Designing a minibinder against TsaE

The target is the tRNA threonylcarbamoyladenosine biosynthesis protein TsaE from Fundidesulfovibrio.

Target sequence: MTRIDLPDEAATLALGRALALSLPDGWDRPTALLQAELGSGKTTLARGFVSALPGAQDAEVASPSFNLANVYPTKPPVVHMDLYRLGEGALDDGLEELLEAGHCPGQVALVEWAQFLPGEHTPRERLDIRILHSGAGRLAELTAHGENARRWLTRTLETFYKSG

Starting binder sequence: MSYIKFFKELLELARDLAAEFKVSVKIRAKSSDGKTVFIIKFSNKKGSMSISIVYDENNQVKVEEGDEEAEKSKVFPPIFRAILRFVERRRR

Co-folded model of the target and the binder:
């Protein structure tokens, strides 16, 4: 687990940008599972992420909290999903198919409210991101699962903390 | 086909359309009385288009008319035709 202090919204945007700029080569379905308190900045993180990708000018980033999914025309494309809407239905036979669609080659998956995933349906290669309120700012807790996600996290930290 | 399988295939189409036509796609669903209405909004800087797809428990799929906002772009008619083909291939 890696902890990053996010003193303001600009830091949250910068973490999102660092994630996008640090996508590892050879991982064709990068996946981030987002768990955050209400109002903690998960949409701000997603905006930072999408804004740093080619094609961002054609994207309108919003929380998918009333939508099943938002798809952004960046390179790579970003599928931004909210599992809260799948609540009680998340355990049915269709869940694996939904996750596969969100984790397809050639796209990035940003999945909010991922705590609703049963363990057997959680992607093995993923970056888990938890955003908590911390005083006037936020705290991000990042955990990498699998070699691709570990490379992603390492590169993200280098990008985020680089001194110029 | 099941609701989730239908949604998975809809997502795959949305990704392809987003890339081809440089549009953002938002997918919302409302369910009641054995029906799910998927409301899909396609947007770019010049305008947007919404289209509704009705999916019911008998696996019948139908397109309802969408609406358009502000400024129209030439990309929306081909997107609409792609949605019609998608739905037609999934009628029984």
């Amino acid at each position: 687990m890696t902890r990053i202090d996010l003193p303001d919204e600009a830091a949250t945007l910068a973490l999102g940008r660092a994630l996008a700029l640090s996508l590892p080569d050879g991982w064709d379905r990068p996946t981030a599972l987002l768990q955050a308190e209400l109002g903690s900045g998960k949409t701000t993180l997603a905006r930072g992420f999408v804004s740093a990708l080619p094609g961002a000018q054609d994207a309108e980033v919003a929380s998918p909290s009333f939508n099943l999914a938002n798809v952004y025309p960046t390179k790579p494309p970003v599928v931004h999903m909210d599992l809260y809407r799948l609540g009680e239905g998340a355990l049915d036979d269709g869940l694996e198919e939904l996750l596969e669609a969100g984790h397809c080659p050639g796209q990035v998956a940003l999945v909010e409210w991922a705590q609703f995933l049963p363990g057997e349906h959680t992607p093995r290669e993923r970056l888990d991101i938890r955003i908590l309120h911390s005083g006037a700012g936020r705290l991000a807790e990042l955990t990498a699962h699998g070699e691709n996600a570990r490379r992603w996290l390492t590169r993200t930290l280098e990008t985020f903390y680089k001194s110029g | 086909m099941s609701y989730i399988k239908f949604f998975k295939e809809l997502l795959e189409l949305a990704r392809d359309l987003a890339a081809e036509f440089k549009v953002s796609v938002k997918i919302r669903a409302k369910s009641s009385d054995g029906k799910t209405v998927f409301i899909i909004k396609f947007s770019n800087k010049k305008g947007s288009m919404s289209i509704s797809i009705v999916y019911d428990e008998n696996n019948q799929v139908k397109v309802e008319e969408g609406d358009e906002e502000a400024e129209k772009s030439k990309v929306f008619p081909p997107i609409f035709r792609a949605i019609l083909r998608f739905v037609e291939r999934r009628r029984r």

All structures and binding outcomes here are computational estimates, and none has been measured.

1. With A19M in place, predicted binding is much stronger than for the starting design. The alanine, in the binder's first helix, has no lasting contact with the target. Methionine reaches P73 and P77 in a target loop, and its long, flexible, nonpolar side chain probably helps by covering their rings. The gain comes even though binder S24 loses its hydrogen bond to the backbone of target D58 and binder A29 eases away from target L68. This design becomes the current lead.

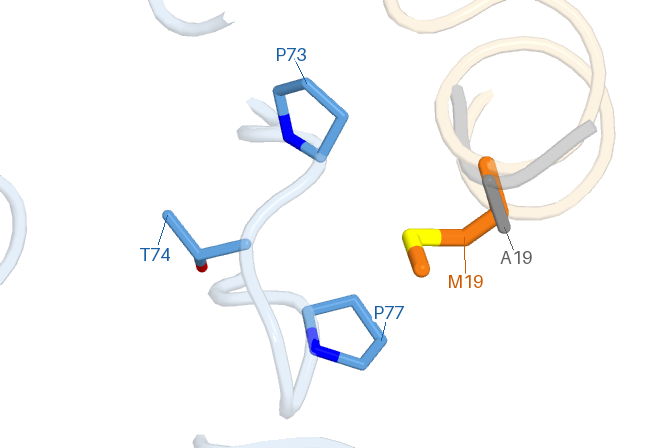
A19M beside target P73, T74 and P77, with the old side chain in gray, the new one in orange and target residues in blue. Each close-up shows one of several predicted models, with close polar atoms joined by dashes; the text follows the consensus of the predictions, so the two can differ.

2. The modeled complex suggests that S50L leaves binding about where it is in the current lead. Neither serine nor leucine at this position in the binder's third strand engages the target, so the extra hydrophobic surface has no partner across the interface. Binder A29 settles back against target L68, without evident benefit. The mutation is not kept.

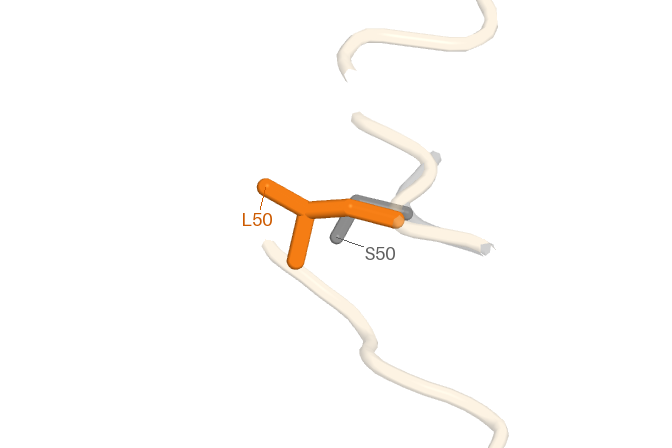
S50L, with no target residue near enough to draw.

3. The K8R/K22I/R28Q/A29P change seems to hurt predicted binding badly. In the current lead, binder K8 lies against target E97 and A101 and forms a salt bridge with E100. Binder K22, in a loop, meets target D58, while R28 and A29 in the first strand meet target N67 and, faintly, L68. The mutant cannot be placed reliably on the target, so its contacts are unknown. Proline lacks a backbone NH and could disturb the strand that pairs with the target, but any of the four mutations may contribute. All are dropped.

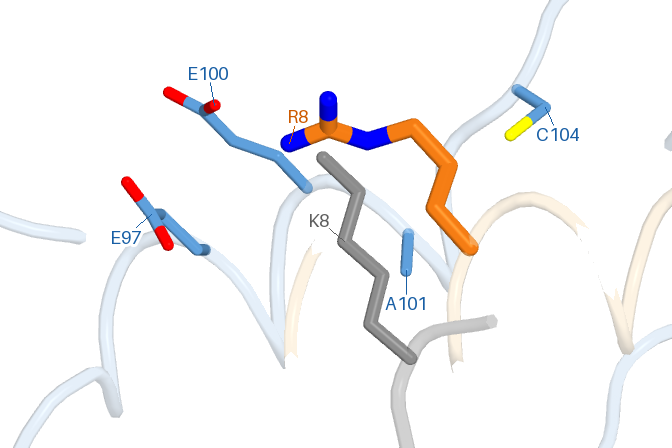
K8R with target E97, E100, A101 and C104.

4. In silico, K26R should not alter affinity appreciably. The lysine, in the binder's first strand, donates a hydrogen bond to the backbone of target E60. Arginine keeps the positive charge but gives up that bond and rests against target N67, while binder I4 picks up target A90. This looks like an even trade, and the current lead stands.

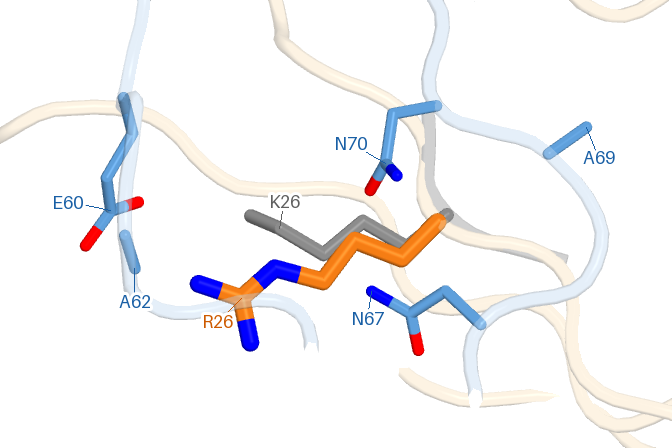
K26R with target E60, N67 and neighboring residues.

5. Variant Y3P/K26R/A29V is predicted to behave as an improved binder. Proline, at the start of the first helix, grazes target L91, where tyrosine made no stable contact. R26 now both bonds to the target's E60 backbone and lies against N67. Valine, whose branched side chain suits a strand, meets target L68 and G89, where alanine only brushed L68. Binder S31 also gains backbone pairing with target E88, and binder F38 and R15 come against target L91 and Q107, respectively. Since K26R alone is neutral, the benefit probably needs at least one of the other mutations. All three enter the current lead.

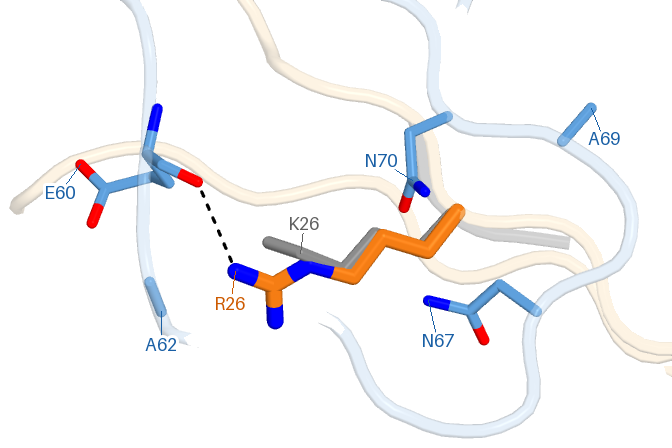
K26R with target E60, A62, N67, A69 and N70.

6. Engagement of the target by the K22G/S24Q/N44K variant is expected to stay about the same. Glycine leaves binder position 22 only glancing contact with target D58 and P73. Glutamine, in the first strand, keeps the serine's hydrogen bond to the target's E60 backbone and reaches Y72. Position 44, in the second strand, swaps a faint contact with target E60 for one with D58. Binder R28 gains target F66, but the recently acquired contacts with target E88, G89 and L91 are lost. Gains and losses may cancel, and the set is not adopted.

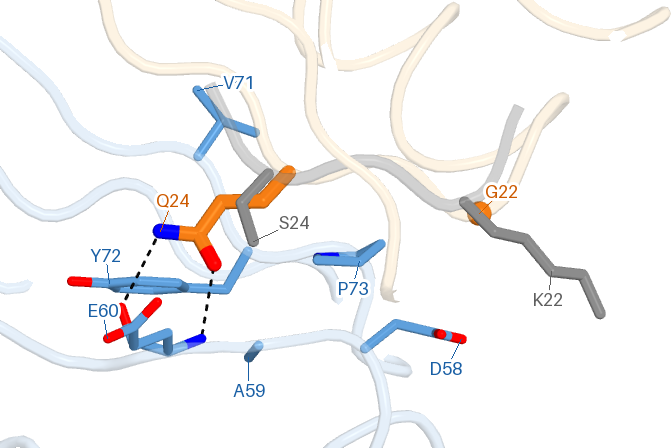
S24Q and K22G with target D58, E60, Y72 and P73.

7. With R15Y/A18V/V29I in place, predicted binding is far weaker than for the current lead. Binder R15, in the first helix, normally lies along target P77 and Q107 and hydrogen-bonds to Q107. Binder A18 sits lightly by target V71 and P73, and V29 meets target L68 and G89. No trustworthy binding arrangement emerges for the mutant. Tyrosine may be unable to reproduce arginine's polar reach, or the two enlarged aliphatic side chains may crowd the interface. The mutations are discarded.

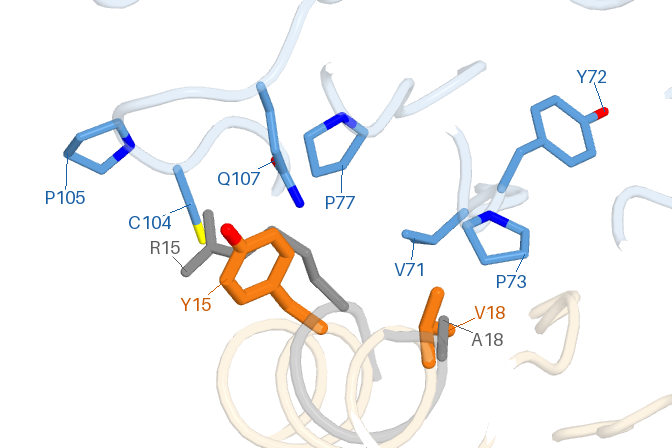
R15Y and A18V with target V71, P73, P77 and Q107.

8. The modeled complex suggests that G66A makes no real difference to binding. This position in the binder's fourth strand stays clear of the target with either residue, so the added methyl group has nothing on the target to cover. The current lead is unchanged.

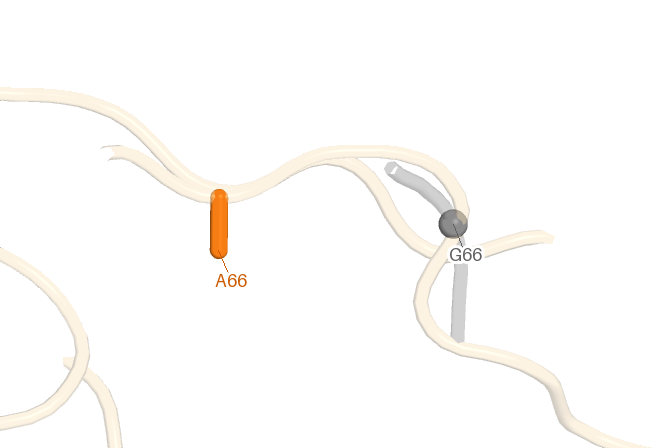
G66A, with the old binder laid onto the new pose and no target residue close enough to show.

9. The S24Q/I40V/S52I/V61P change seems to help predicted binding. Glutamine again preserves the hydrogen bond to the target's E60 backbone while extending to Y72. Positions 40, 52 and 61, in the binder's second, third and fourth strands, have no sustained target contact before or after. Elsewhere, binder F7 gains target M81, R15 bonds to the backbone of target P105, and R28 shifts from target N67 to F66. Binder K22 loosens from target D58, and R26 lets go of the E60 backbone. S24Q was also part of a neutral design, so it cannot simply take the credit, and the other mutations may adjust how the binder sits. All four are carried into the current lead.

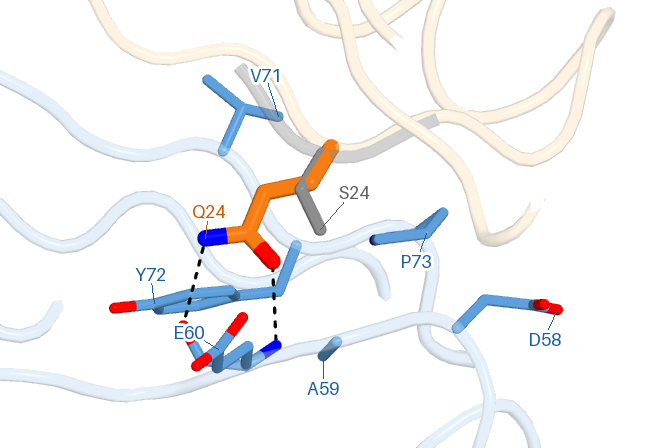
S24Q with target E60, Y72 and neighboring residues.

10. In silico, Q24F should lower affinity. Phenylalanine still meets target Y72, but its side chain cannot hydrogen-bond, and the link to the E60 backbone disappears. Binder R28 also loses a salt bridge with target E88, and binder K30 leaves that same glutamate. New contacts from binder K5 to target E97 and from binder K45 to target D58 apparently do not compensate. Touching the tyrosine seems insufficient without the polar link, and Q24 stays.

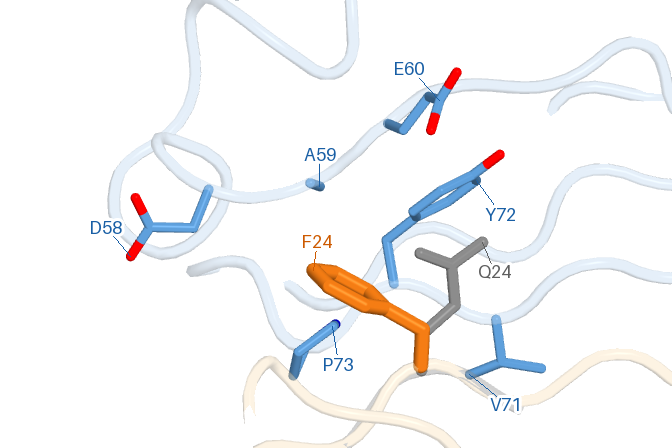
Q24F with target D58, E60 and Y72.

11. Variant F7H/K8P/S31T is modeled as a poorer binder than the current lead. Binder F7 normally occupies a hydrophobic patch formed by target L68, M81 and L98. K8 pairs with target E100 and touches A101, and S31 meets target A90. None of the replacements holds a target contact. Binder I4 also comes away from target L91, E97 and L98, although binder F6 finds L68. Histidine is more polar than this patch would seem to prefer, and proline removes a charge and may distort the helix. Their separate effects are unknown, and the set is rejected.

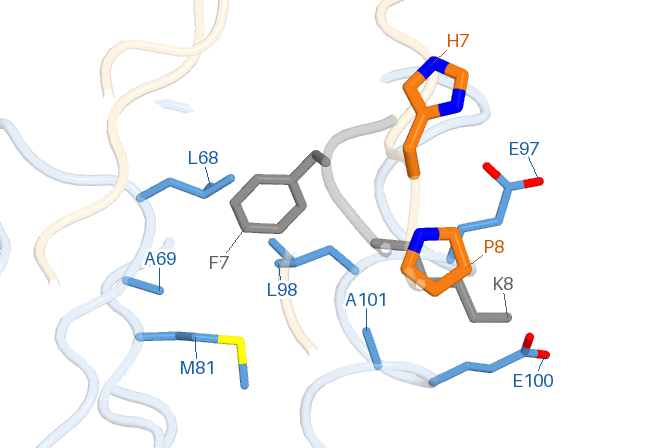
K8P and F7H with target L68, M81, L98, E100 and A101.

12. Engagement of the target by the K8R/V29T/K30A variant is predicted to weaken. Arginine retains the contact with target A101 but not the salt bridge to E100, so conserving charge does not guarantee the same interaction. Threonine puts a hydroxyl where valine, in the current lead, meets the nonpolar target L91, and it only skims L68. Alanine at position 30 no longer reaches target E88. Binder F7, R28 and S31 also lose target M81, E88 and A90, respectively. The losses are too widespread to assign to one mutation, and none is kept.

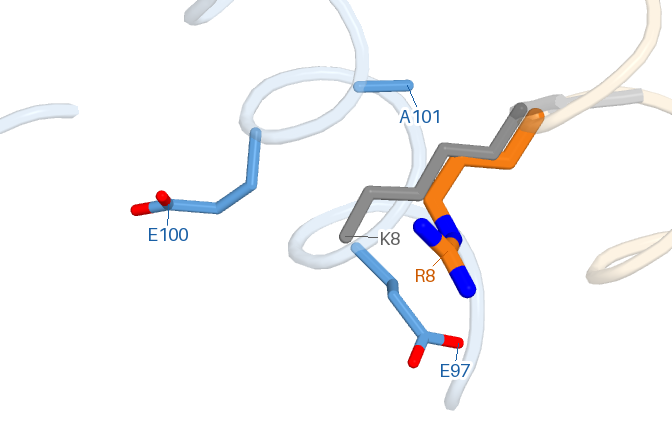
K8R with target E97, E100 and A101.

13. With L11M in place, predicted binding is weaker than for the current lead. Leucine, in the first helix, fits against target V79 and A101. Methionine keeps both and adds A69, yet binder F7 loses target M81, and binder R28 and K30 lose target E88. The longer side chain may shift the binder enough to spoil contacts elsewhere. An added local contact need not improve the whole interface, and L11 is retained.

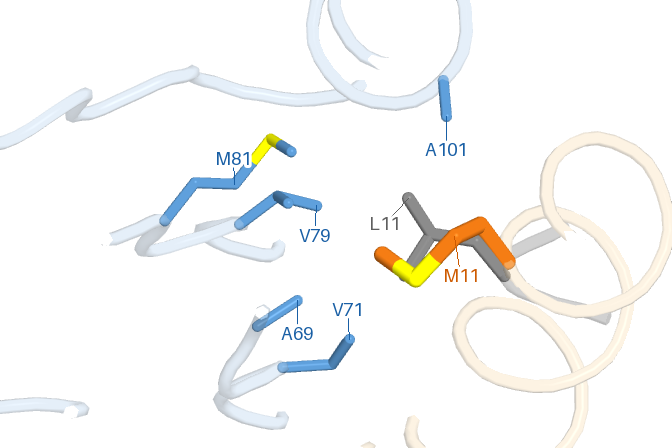
L11M with target A69, V79, M81 and A101.

14. The modeled complex suggests that F7W/L11M/K22Q/S31D loosens binding greatly. Tryptophan keeps target L68 and L98 but trades M81 for A69, and methionine likewise trades V79 for A69. Position 22 remains on the fringe of target D58 and P73, while aspartate at 31 loses target A90. Binder R28 regains target N67, but I4, K8 and R15 lose their links to target L98, A101 and P105, respectively. L11M is already unfavorable alone. A larger ring one helical turn away could add crowding, and the aspartate may be repelled by target E88. The current lead stands.

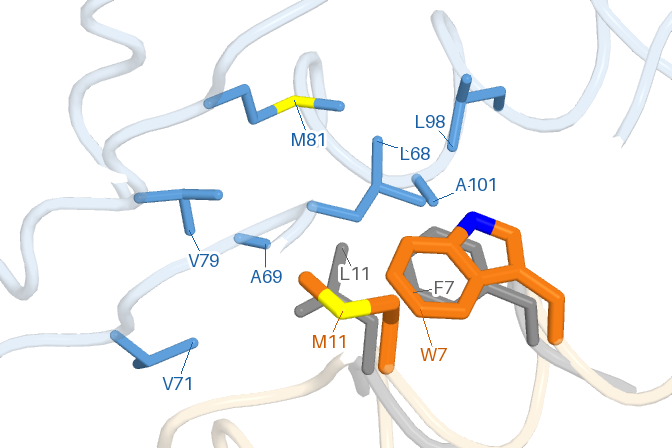
F7W and L11M with target L68, A69, V79, M81 and L98.

15. The K8R/M19Y/K30A change seems to do serious harm to predicted binding. As in design 12, R8 misses target E100 and A30 misses target E88. Tyrosine at 19 gives up the methionine's seat on target P73, T74 and P77 and only brushes K75. Binder F7 loses target M81, and R28 loses target F66 and E88. A rigid ring may fit the proline-rich loop less well than a flexible chain, which would agree with design 1, although M19Y is not tested alone. These mutations are left behind.

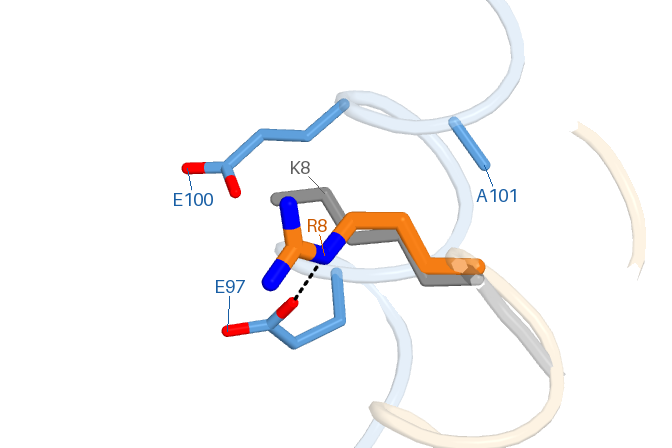
K8R beside target E97, E100 and A101.

16. In silico, Q24P should reduce affinity. Proline touches target P73 but loses both Y72 and the hydrogen bond to the E60 backbone. Binder R15 exchanges its bond to target P105 for contact with V71, and binder K22 returns to target D58. Proline cannot donate a hydrogen bond and may also strain the strand beside binder V25, which pairs with the target. Together with Q24F, this suggests that position 24 needs a polar donor, so glutamine remains.

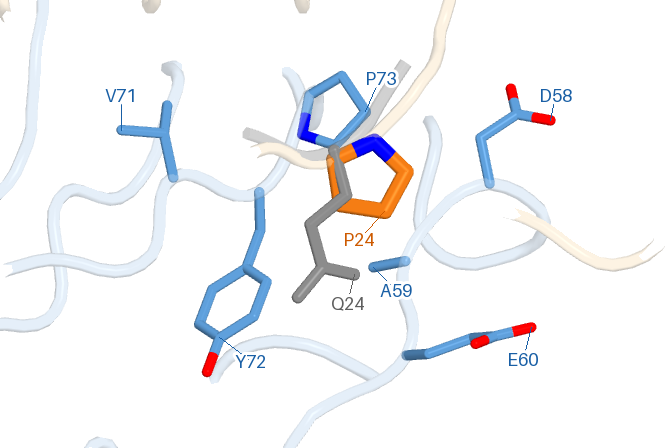
Q24P with target E60, Y72 and P73.

17. Variant L11I/E12N/A14I/K22R is predicted to be a severely compromised binder. Isoleucine at 11 keeps target A101 but loses V79. Positions 12 and 14, in the same helix, lose their faint contacts with target C104 and V71, respectively. Arginine at 22 gains a salt bridge with target D58, but binder I4, F7 and R28 lose target L91, M81 and F66. Two beta-branched residues may sit poorly in this helix, and the new salt bridge does not rescue the combination. It is not adopted.

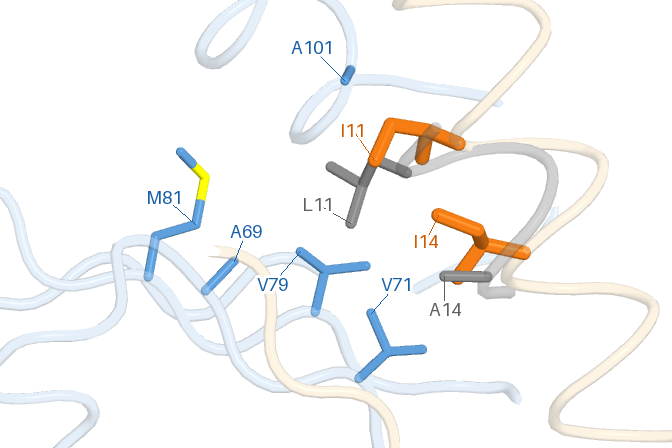
L11I and A14I with target A69, V71, V79 and A101.

The best design overall is design 9, which carries Y3P/A19M/S24Q/K26R/A29V/I40V/S52I/V61P. Its interface is modeled with confidence, and it is predicted to bind far better than the starting design.

Final binder sequence: MSPIKFFKELLELARDLAMEFKVQVRIRVKSSDGKTVFIVKFSNKKGSMSIIIVYDENNQPKVEEGDEEAEKSKVFPPIFRAILRFVERRRR

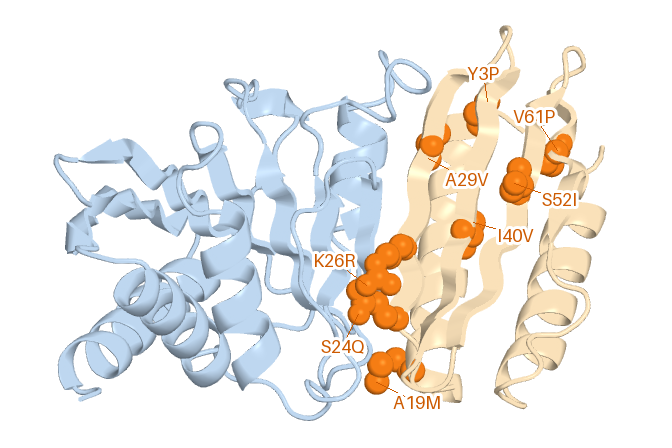
The final complex, with the target in pale blue, the binder in pale orange and side chains that differ from the start as orange spheres.

The predictions favor a binder that lays a helix and a strand side by side on TsaE. On the helix, they favor nonpolar side chains of the right shape: I4 against target L91 and L98, F7 against L68, M81 and L98, and L11 against V79 and A101. A flexible methionine at 19, covering target P73 and P77, gives the clearest gain from a single mutation. The preferred polar partners are K8 for target E100 and R15 for target P105 and Q107, although neither is varied alone.

On the strand, the modeled interface rests on backbone hydrogen bonds from binder V25 to target V71 and from I27 to target L68 and A69. The predictions favor a hydrogen-bond donor at 24 for the target's E60 backbone, valine at 29 against target L91, and basic residues at 28 and 30 beside target E88. They disfavor phenylalanine or proline at 24 and methionine at 11. With less certainty, because the mutations come in groups, they also disfavor proline within the contacting stretch of helix or strand, histidine or tryptophan at 7, tyrosine at 15 or 19, and trimming K30 to alanine.